Antibody Fv design against the flagellar protein FliT

The starting design is an antibody Fv modelled against the helices of FliT, a flagellar biosynthesis protein from Pseudomonadota. Structures and effects on binding alike are computed predictions, and nothing here is measured.

FliT sequence: MNRRPPPFATFQSLLALSEQMADLACAQEWDQLVQLEGERAKLSAQLPAQLPDLPRAEAQSIAELIKRILECNASIQGHVKPWMEHVSVLLAAFSPKA

Starting Fv: VH: DVKLQESGGGLVQPGGSLKLSCAASGFTFSDYDMSWVRQTPEKRLEWVAYIFDNESATYYPDTVKGRFTISRDNAKNTLYLQMNSLKEDTAMYYCARPSGPGSPSRGFAVWGAGTTVTVSS VL: DIQMTQSPSSLSASLGGKVTITCKASQDIYTSLAWYQHKPGKGPRLLIHYASKLQPGIPSRFSGSGSGRDYSFSISNLEPEDIATYYCLQLLPLRTFGGGTKLEIK

Modelled complex:
């Protein structure tokens, strides 16, 4: 735990996991998606609260990685939302009304 | 069909420079990130450069950082690798495209046949 | 950097047989691993991504498995066209290949 990877490498790993999560969500592999989200969260926790001063080119590259990660998150949410709405409809169908 | 074709390889002296090209056809080049990968004489494969589809980011392993520059011309469907200060860089150089648009997290599915670079005095 | 240790470096097997190749990563790579076939004079051919997902058009006698740091690749019902060198590739940052496995069929 004493060694912290460079921020750029951590964002590259986060992007790789986020892309795999988007593919899992599209394929409706919900159990694997949940497991991989746990791993992504652990990796995200390794980032400092504030990024250090970085050379301009590296900062621009990290900004593009973050943009792609957010796009993956939007894709994941797009698949997860309909699934959660379907589950909510099924649960409501079994709920008695007064 | 989807095709990548490298060119520009040759014999170069240590310390010299060389620019490789990769012509792409059969797909929307500007939708894909691109990469260069090389095979050494020892038959090891080494990734050497990566560029985003919109040219917004590039990245390299430490072995070539500062010496190699990847670039692209989306209007000409061409990928480039500028190699400077050549030393232990003898290899077959391949142009590679990811399986789908975006990052190569699903691997590189399309490759050229390669172009040979020989660094020799 | 993530080191990939591929074993064995070479192997020889009979037609119709089965072979297994392994790659071990120096750290968890979360199934971000691909397998390639490489023949002289051609670019590498992607066989498997995400450790176990077969590429379209690749015969089902090729398979992959694994998680964490430990990954396996197998070819069953070996055919003459399977003579090649096989590589794993980890797809996290600073993408690194395994050292390769040369397959011969006797």

Numbering runs sequentially along each chain, with no antibody scheme. Binder residues are marked VH or VL, and unmarked residues belong to FliT.

At one end of the site, VH Asp33 and VH Asp53 form salt bridges with Arg68. Nearby, VH Phe52 lies against Glu64 and Arg68, VH Ser56 hydrogen-bonds to Glu64, VH Ala57 meets Ser61, and VH Tyr59 covers Phe8 and Gln12. CDR-H3 binds Glu19 through VH Ser105 and Asp23 through VH Arg106. VL Tyr30 rests on Leu17 and Glu39, VL Thr31 and VL Tyr50 engage Gln20, and VL Pro93 sits over Ala9, Gln12 and Ser13. VL Asp28 lies close to the like-charged Glu39. This design is the first lead, and each round mutates the current lead and is compared with it.

Round 1 tries VH Ala57→Ser, which performs on a par with the current lead in silico and is not kept. This CDR-H2 position rests against Ser61 with either side chain, and the added hydroxyl finds no hydrogen bond. Nearby, VH Ser56 loses its packing against Glu64, and VH Asp53 comes close to that same acid.

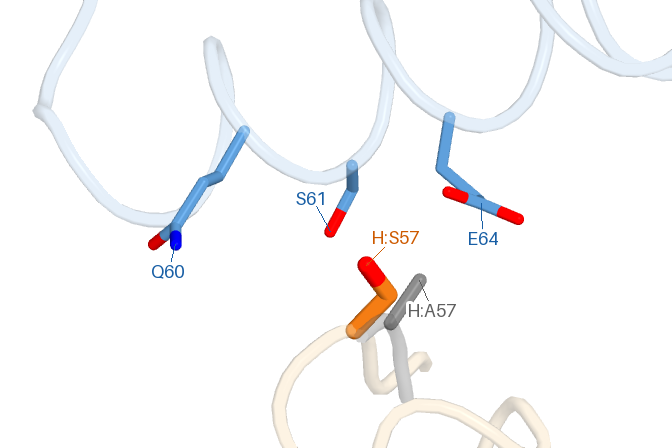
VH Ala57→Ser beside Gln60, Ser61 and Glu64, with the old side chain gray, the new one orange and FliT residues blue. Only one of the repeated predictions is pictured each time, with dashes for its possible hydrogen bonds; the text counts only contacts that most of the models share.

In round 2, VL Tyr50→Leu is disfavored by the calculation. The CDR-L2 tyrosine lies across Gln20 and Asp23 and hydrogen-bonds to the latter, whereas leucine keeps only the Gln20 contact. A new salt bridge from VL Lys53 to Glu29 does not make up the difference. A broad ring with a polar tip probably suits this polar surface better than an aliphatic branch.

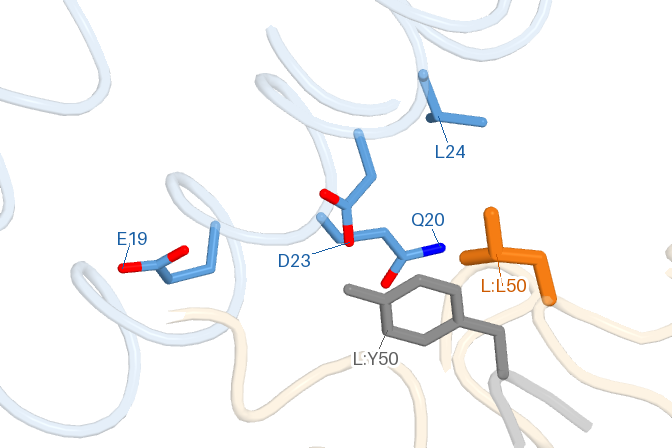
VL Tyr50→Leu with Glu19, Gln20, Asp23 and Leu24.

Round 3, VL Leu91→Gly, makes no appreciable difference to the prediction. The CDR-L3 leucine only grazes Ala16, and glycine has no stable contact with FliT, so there seems to be little to lose. VL Tyr30 trades Glu39 for Ser13 and Leu43, and the lead stays as it is.

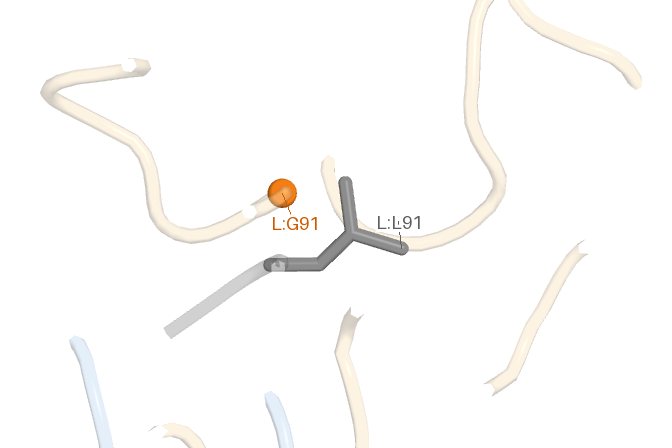
VL Leu91→Gly, with no FliT residue near enough to be drawn.

Round 4 tests VL Leu91→Tyr, and it underperforms by a wide margin in silico. Tyrosine skims Ala16 just as leucine does. VL Pro93 loses Ala9, but that also happens with the harmless glycine, so the contacts do not explain the drop. One possibility is that the position tolerates an empty space but cannot hold a large ring without disturbing nearby loops.

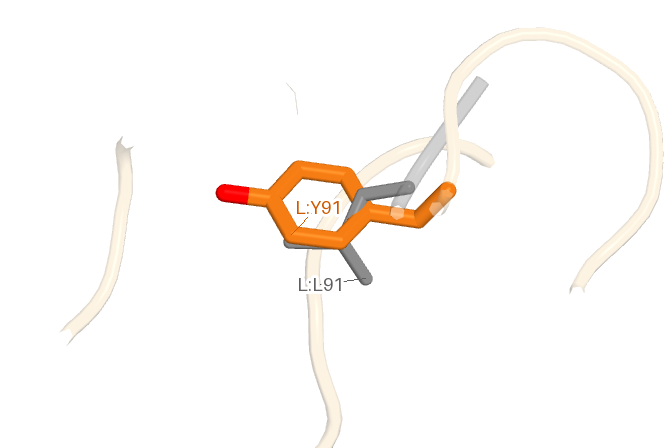
VL Leu91→Tyr, shown without FliT residues because none is close enough.

Round 5 combines VH Ala57→Ser + VL Thr31→Ser and comes out level with the current lead. This time VH Ser57 does hydrogen-bond to Ser61, while the CDR-L1 serine gives up threonine's hydrogen bond to Gln20 and retains only a faint contact. The gain and loss may cancel, or neither may matter much. Neither mutation is kept.

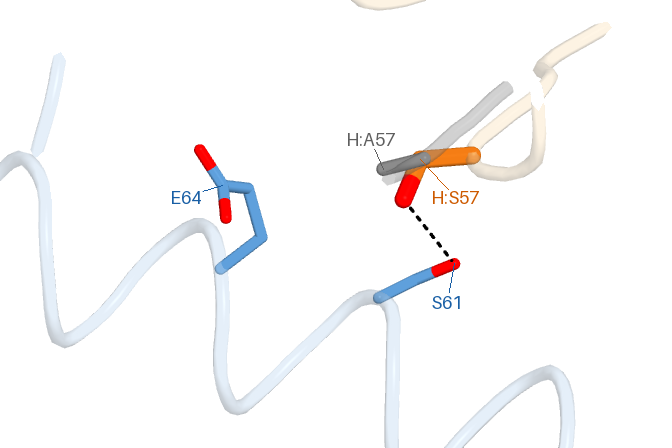
VH Ala57→Ser next to Ser61 and Glu64.

The calculation disfavors VH Asp53→Tyr in round 6. The CDR-H2 aspartate pairs with Arg68, while tyrosine makes no lasting contact with the target. Losing the charge may contribute, but the trouble could also be a bulky ring that takes up room and offers Arg68 nothing in return.

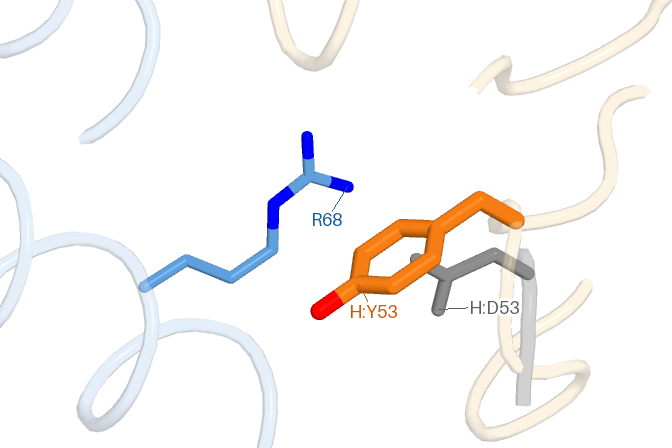
VH Asp53→Tyr near Arg68.

Round 7 brings VH Asp33→Glu, which underperforms in silico. Both acids form a salt bridge from CDR-H1 to Arg68, so the contacts alone do not account for the result. The extra methylene may spoil the geometry of the pair or add flexibility that must be restrained on binding.

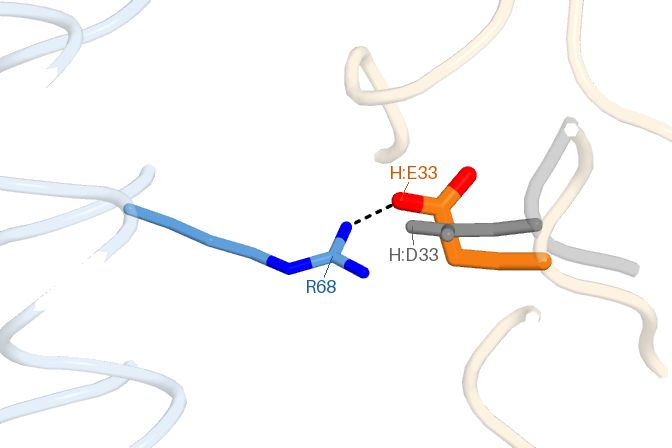
VH Asp33→Glu facing Arg68.

In round 8, VH Ala57→Ser + VH Gly100→Pro is disfavored. VH Ser57 only brushes Glu64 instead of resting on Ser61, and VH position 100, in CDR-H3, has no steady hold on FliT before or after. Since the serine alone is neutral, suspicion falls on the proline, which may restrict a backbone that needs glycine's freedom.

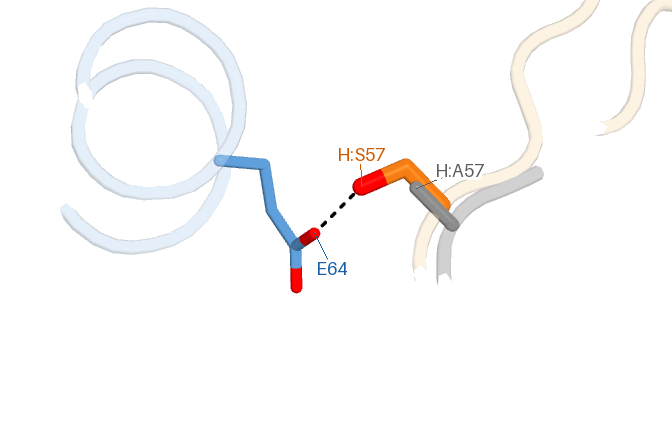
VH Ala57→Ser near Glu64, with the old binder superimposed on the new pose.

VH Asp33→Tyr, in round 9, underperforms the current lead in silico. The salt bridge to Arg68 becomes a hydrogen bond from a large, neutral side chain. Taken with the glutamate result, this suggests that the position depends on aspartate's short reach, and probably on its charge too.

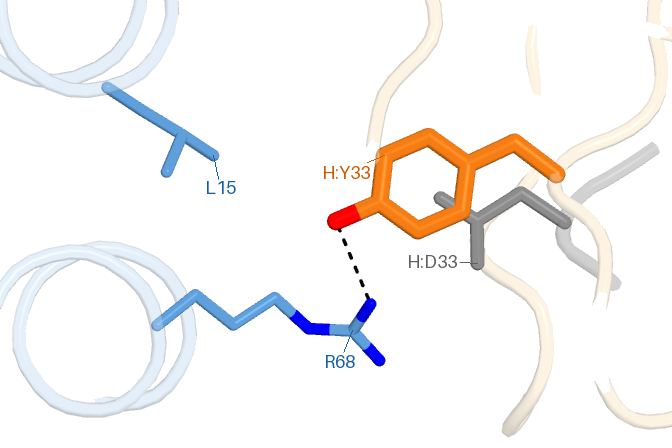
VH Asp33→Tyr with Leu15 and Arg68.

Round 10 pairs VH Asp53→Ser + VL Ser32→Val, and the calculation favors the result, which becomes the current lead. VH Ser53 gives up the salt bridge and keeps only a glancing contact with Arg68, which VH Asp33 still holds. In CDR-L1, a serine that hardly reaches Gln20 gives way to a valine that packs against Ala16, a plausible nonpolar match.

Around them, VH Pro104 settles onto Leu15, VH Tyr59 hydrogen-bonds to Gln12, and VL Asp28 no longer crowds Glu39, although VL Tyr50 loses its bond to Asp23. The credit cannot be assigned to either mutation alone, but the second salt bridge to Arg68 is evidently dispensable in this setting.

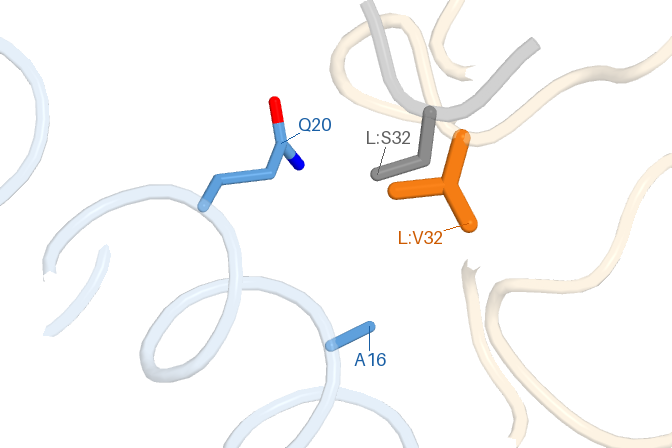
VL Ser32→Val beside Ala16 and Gln20.

Round 11, VH Ser53→Thr + VH Ser56→Arg, leaves the prediction essentially unchanged. Threonine turns the faint Arg68 contact into a hydrogen bond. Arginine, replacing a serine that now only skims Gln60 and Glu64, lies along Gln60 without pairing with the acid. VH Ser105 meanwhile loses its backbone hydrogen bond to Glu19, which may offset these gains, and the pair is not adopted.

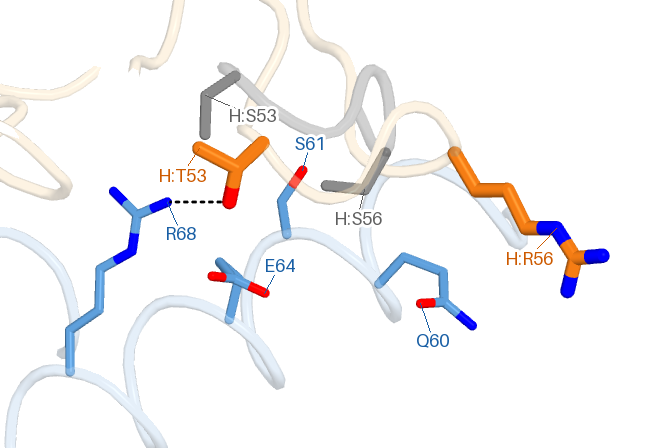
VH Ser53→Thr + VH Ser56→Arg among Gln60, Ser61, Glu64 and Arg68.

In round 12, VH Phe52→Tyr + VH Gly102→His is strongly disfavored by the calculation. In the current lead, the CDR-H2 phenylalanine contacts Glu64, Leu65 and Arg68, and tyrosine loses the hydrophobic Leu65. Histidine in CDR-H3 remains at the fringe of Glu19 and Arg68, as glycine does, and VL Tyr30 loses a backbone hydrogen bond to Gln20. A hydroxyl in a nonpolar spot or a side chain on a loop glycine could each be costly, and this round cannot separate them.

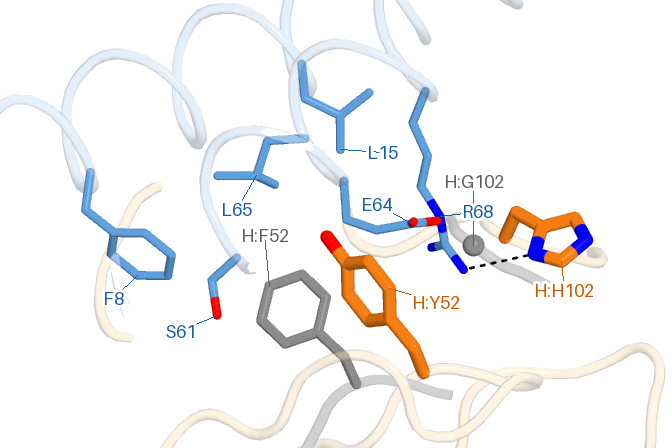
VH Phe52→Tyr + VH Gly102→His with Phe8, Leu15, Ser61, Glu64, Leu65 and Arg68.

Round 13 introduces VL Pro93→Thr, which outperforms the current lead in silico and takes its place. By this stage the CDR-L3 proline contacts only Ala9, while threonine covers both Ala9 and Gln12. VL Tyr30 also reaches Leu43, though VH Tyr59 loses its hydrogen bond to Gln12. A compact, partly polar side chain seems to suit this mixed patch, and removing proline may let the loop settle.

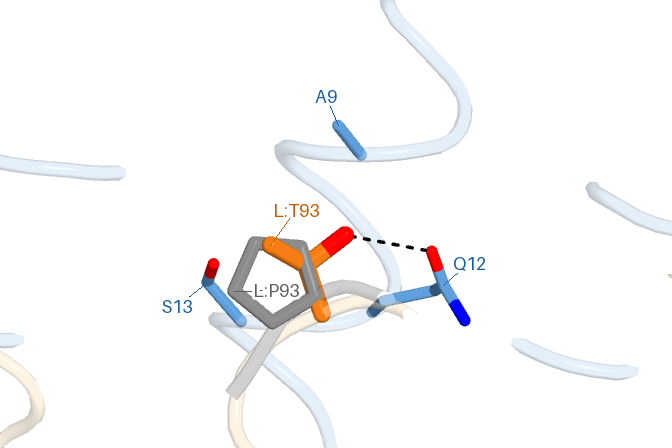
VL Pro93→Thr over Ala9, Gln12 and Ser13.

With VL Leu94→Val in round 14, the calculation shows no preference, and leucine stays. The leucine makes only marginal contact with Gln12, and the valine variant forms a backbone hydrogen bond to it. That bond needs no particular side chain, so this CDR-L3 position appears to be fairly permissive.

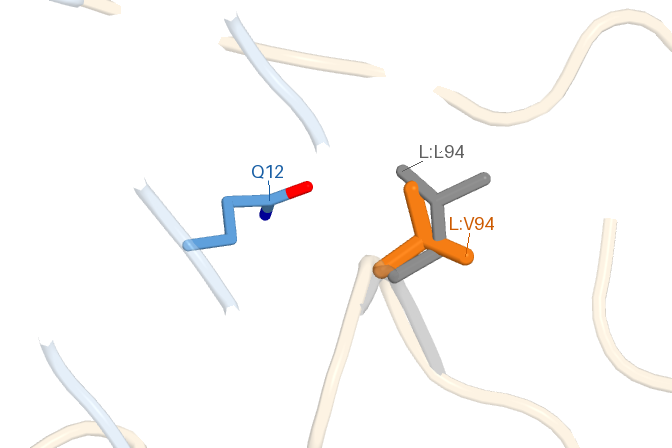
VL Leu94→Val next to Gln12.

Round 15 tests VH Tyr59→Asp, which roughly ties the current lead in silico. The CDR-H2 tyrosine rests on Phe8. Aspartate keeps that contact and adds a salt bridge to Arg4 and a hydrogen bond to Gln12, while VL Thr93 loses Ala9. Exposed polar pairs must compete with water, which may be why they bring no net gain. Tyrosine is retained.

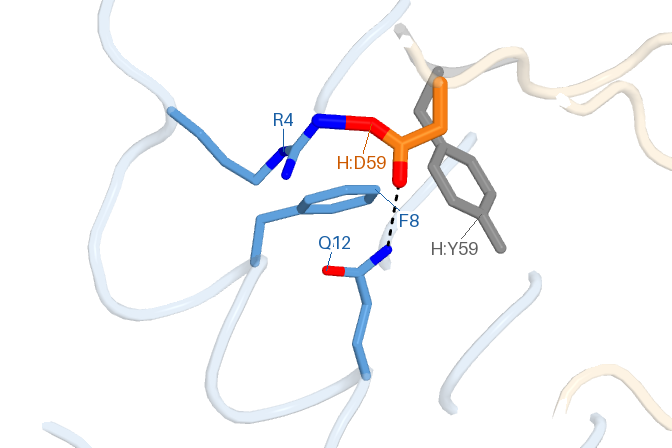
VH Tyr59→Asp with Arg4, Phe8 and Gln12.

VL Thr93→Leu is disfavored in round 16. Leucine meets Ala9 and Gln12 just as threonine does, but VL Tyr30 loses the Leu43 contact that arrived with threonine. Touching the same residues is apparently not enough, and threonine's smaller size or its hydroxyl may be what sets it apart.

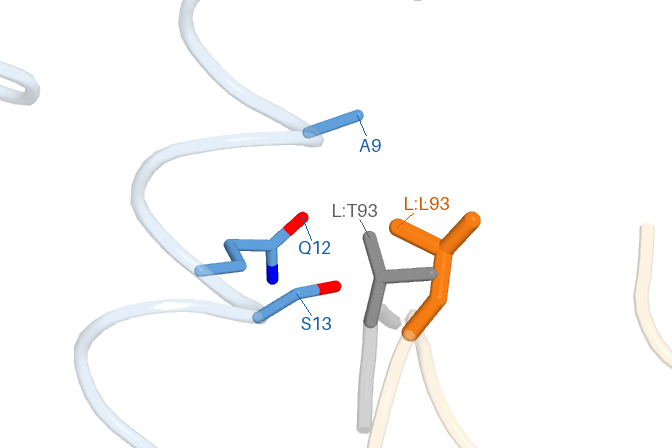
VL Thr93→Leu against Ala9, Gln12 and Ser13.

In round 17, VH Ser56→Gly + VL Val32→Ser is neither favored nor disfavored, and is set aside. Glycine merely grazes Gln60, where serine grazes both Gln60 and Glu64. The restored VL Ser32 exchanges packing on Ala16 for a hydrogen bond to Gln20, and VL Tyr50 regains its bond to Asp23. Valine therefore may not be essential, although the accompanying glycine could mask a cost.

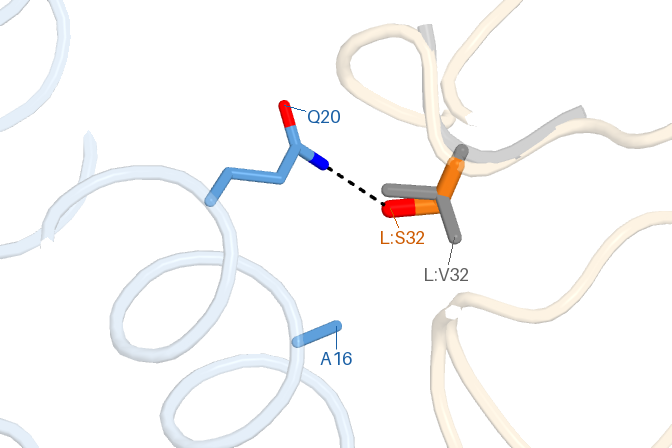
VL Val32→Ser with Ala16 and Gln20.

Round 18 applies VL Tyr50→Leu to the current lead, and it underperforms in silico, as it does on the starting design. Leucine keeps Gln20 and adds Leu24, but across the interface VH Phe52 comes away from Glu64 and Leu65, and VH Asn54 loses its hydrogen bond to Glu64. Here the tyrosine has no Asp23 bond to lose, so that bond cannot be its whole value. The ring may help set how the entire Fv sits.

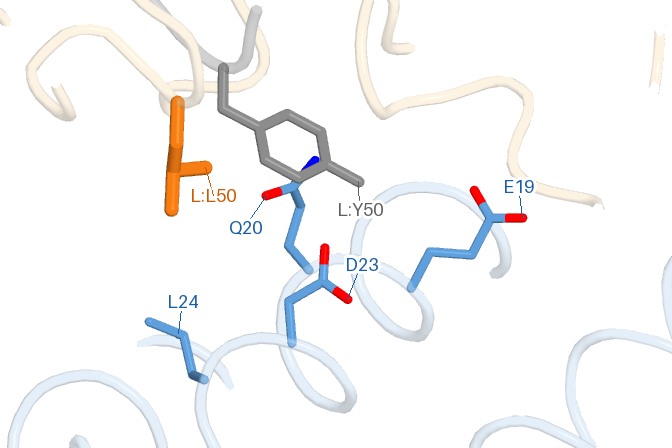
VL Tyr50→Leu alongside Glu19, Gln20, Asp23 and Leu24.

The best design overall is the one from round 13, carrying VH Asp53→Ser + VL Ser32→Val + VL Pro93→Thr. It far outperforms the starting design in silico, and its interface is predicted with confidence.

Final Fv: VH: DVKLQESGGGLVQPGGSLKLSCAASGFTFSDYDMSWVRQTPEKRLEWVAYIFSNESATYYPDTVKGRFTISRDNAKNTLYLQMNSLKEDTAMYYCARPSGPGSPSRGFAVWGAGTTVTVSS VL: DIQMTQSPSSLSASLGGKVTITCKASQDIYTVLAWYQHKPGKGPRLLIHYASKLQPGIPSRFSGSGSGRDYSFSISNLEPEDIATYYCLQLLTLRTFGGGTKLEIK

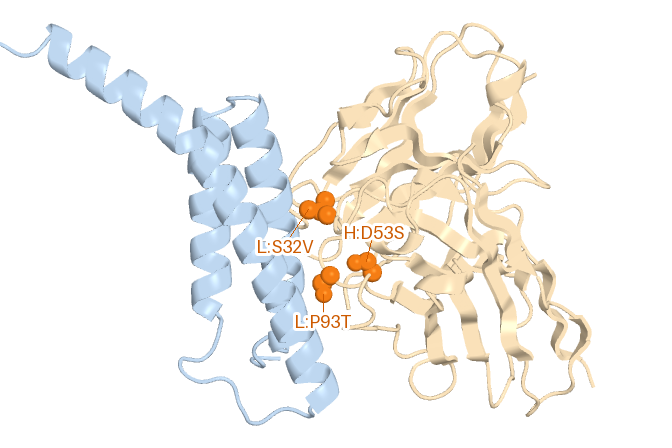
The whole final complex, with FliT pale blue, the Fv pale orange and the side chains that differ from the start as orange spheres.

Against FliT, the predictions favor a short acid at VH 33 to pair with Arg68, and a phenylalanine at VH 52 lying over Glu64, Leu65 and Arg68. They favor tyrosine at VL 50 against Gln20, and a compact threonine at VL 93 over Ala9 and Gln12. A small polar residue at VH 53 does well alongside valine at VL 32, on Ala16. The modelled interface also rests on residues that no round varies: VH Pro104 on Leu15, VH Ser105 and VH Arg106 on Glu19 and Asp23, and VL Tyr30 on Leu17, Glu39 and Leu43.

The calculation disfavors a longer acid at VH 33, tyrosine at VH 33, VH 53 or VL 91, and leucine at VL 50 or VL 93. Both variants that replace a CDR-H3 glycine also fare poorly, though each carries a second mutation. Extra polar contacts around VH 57, VH 59 and VL 94 bring no predicted gain, so fitting the size and shape of each side chain to the helices appears to matter more than adding bonds.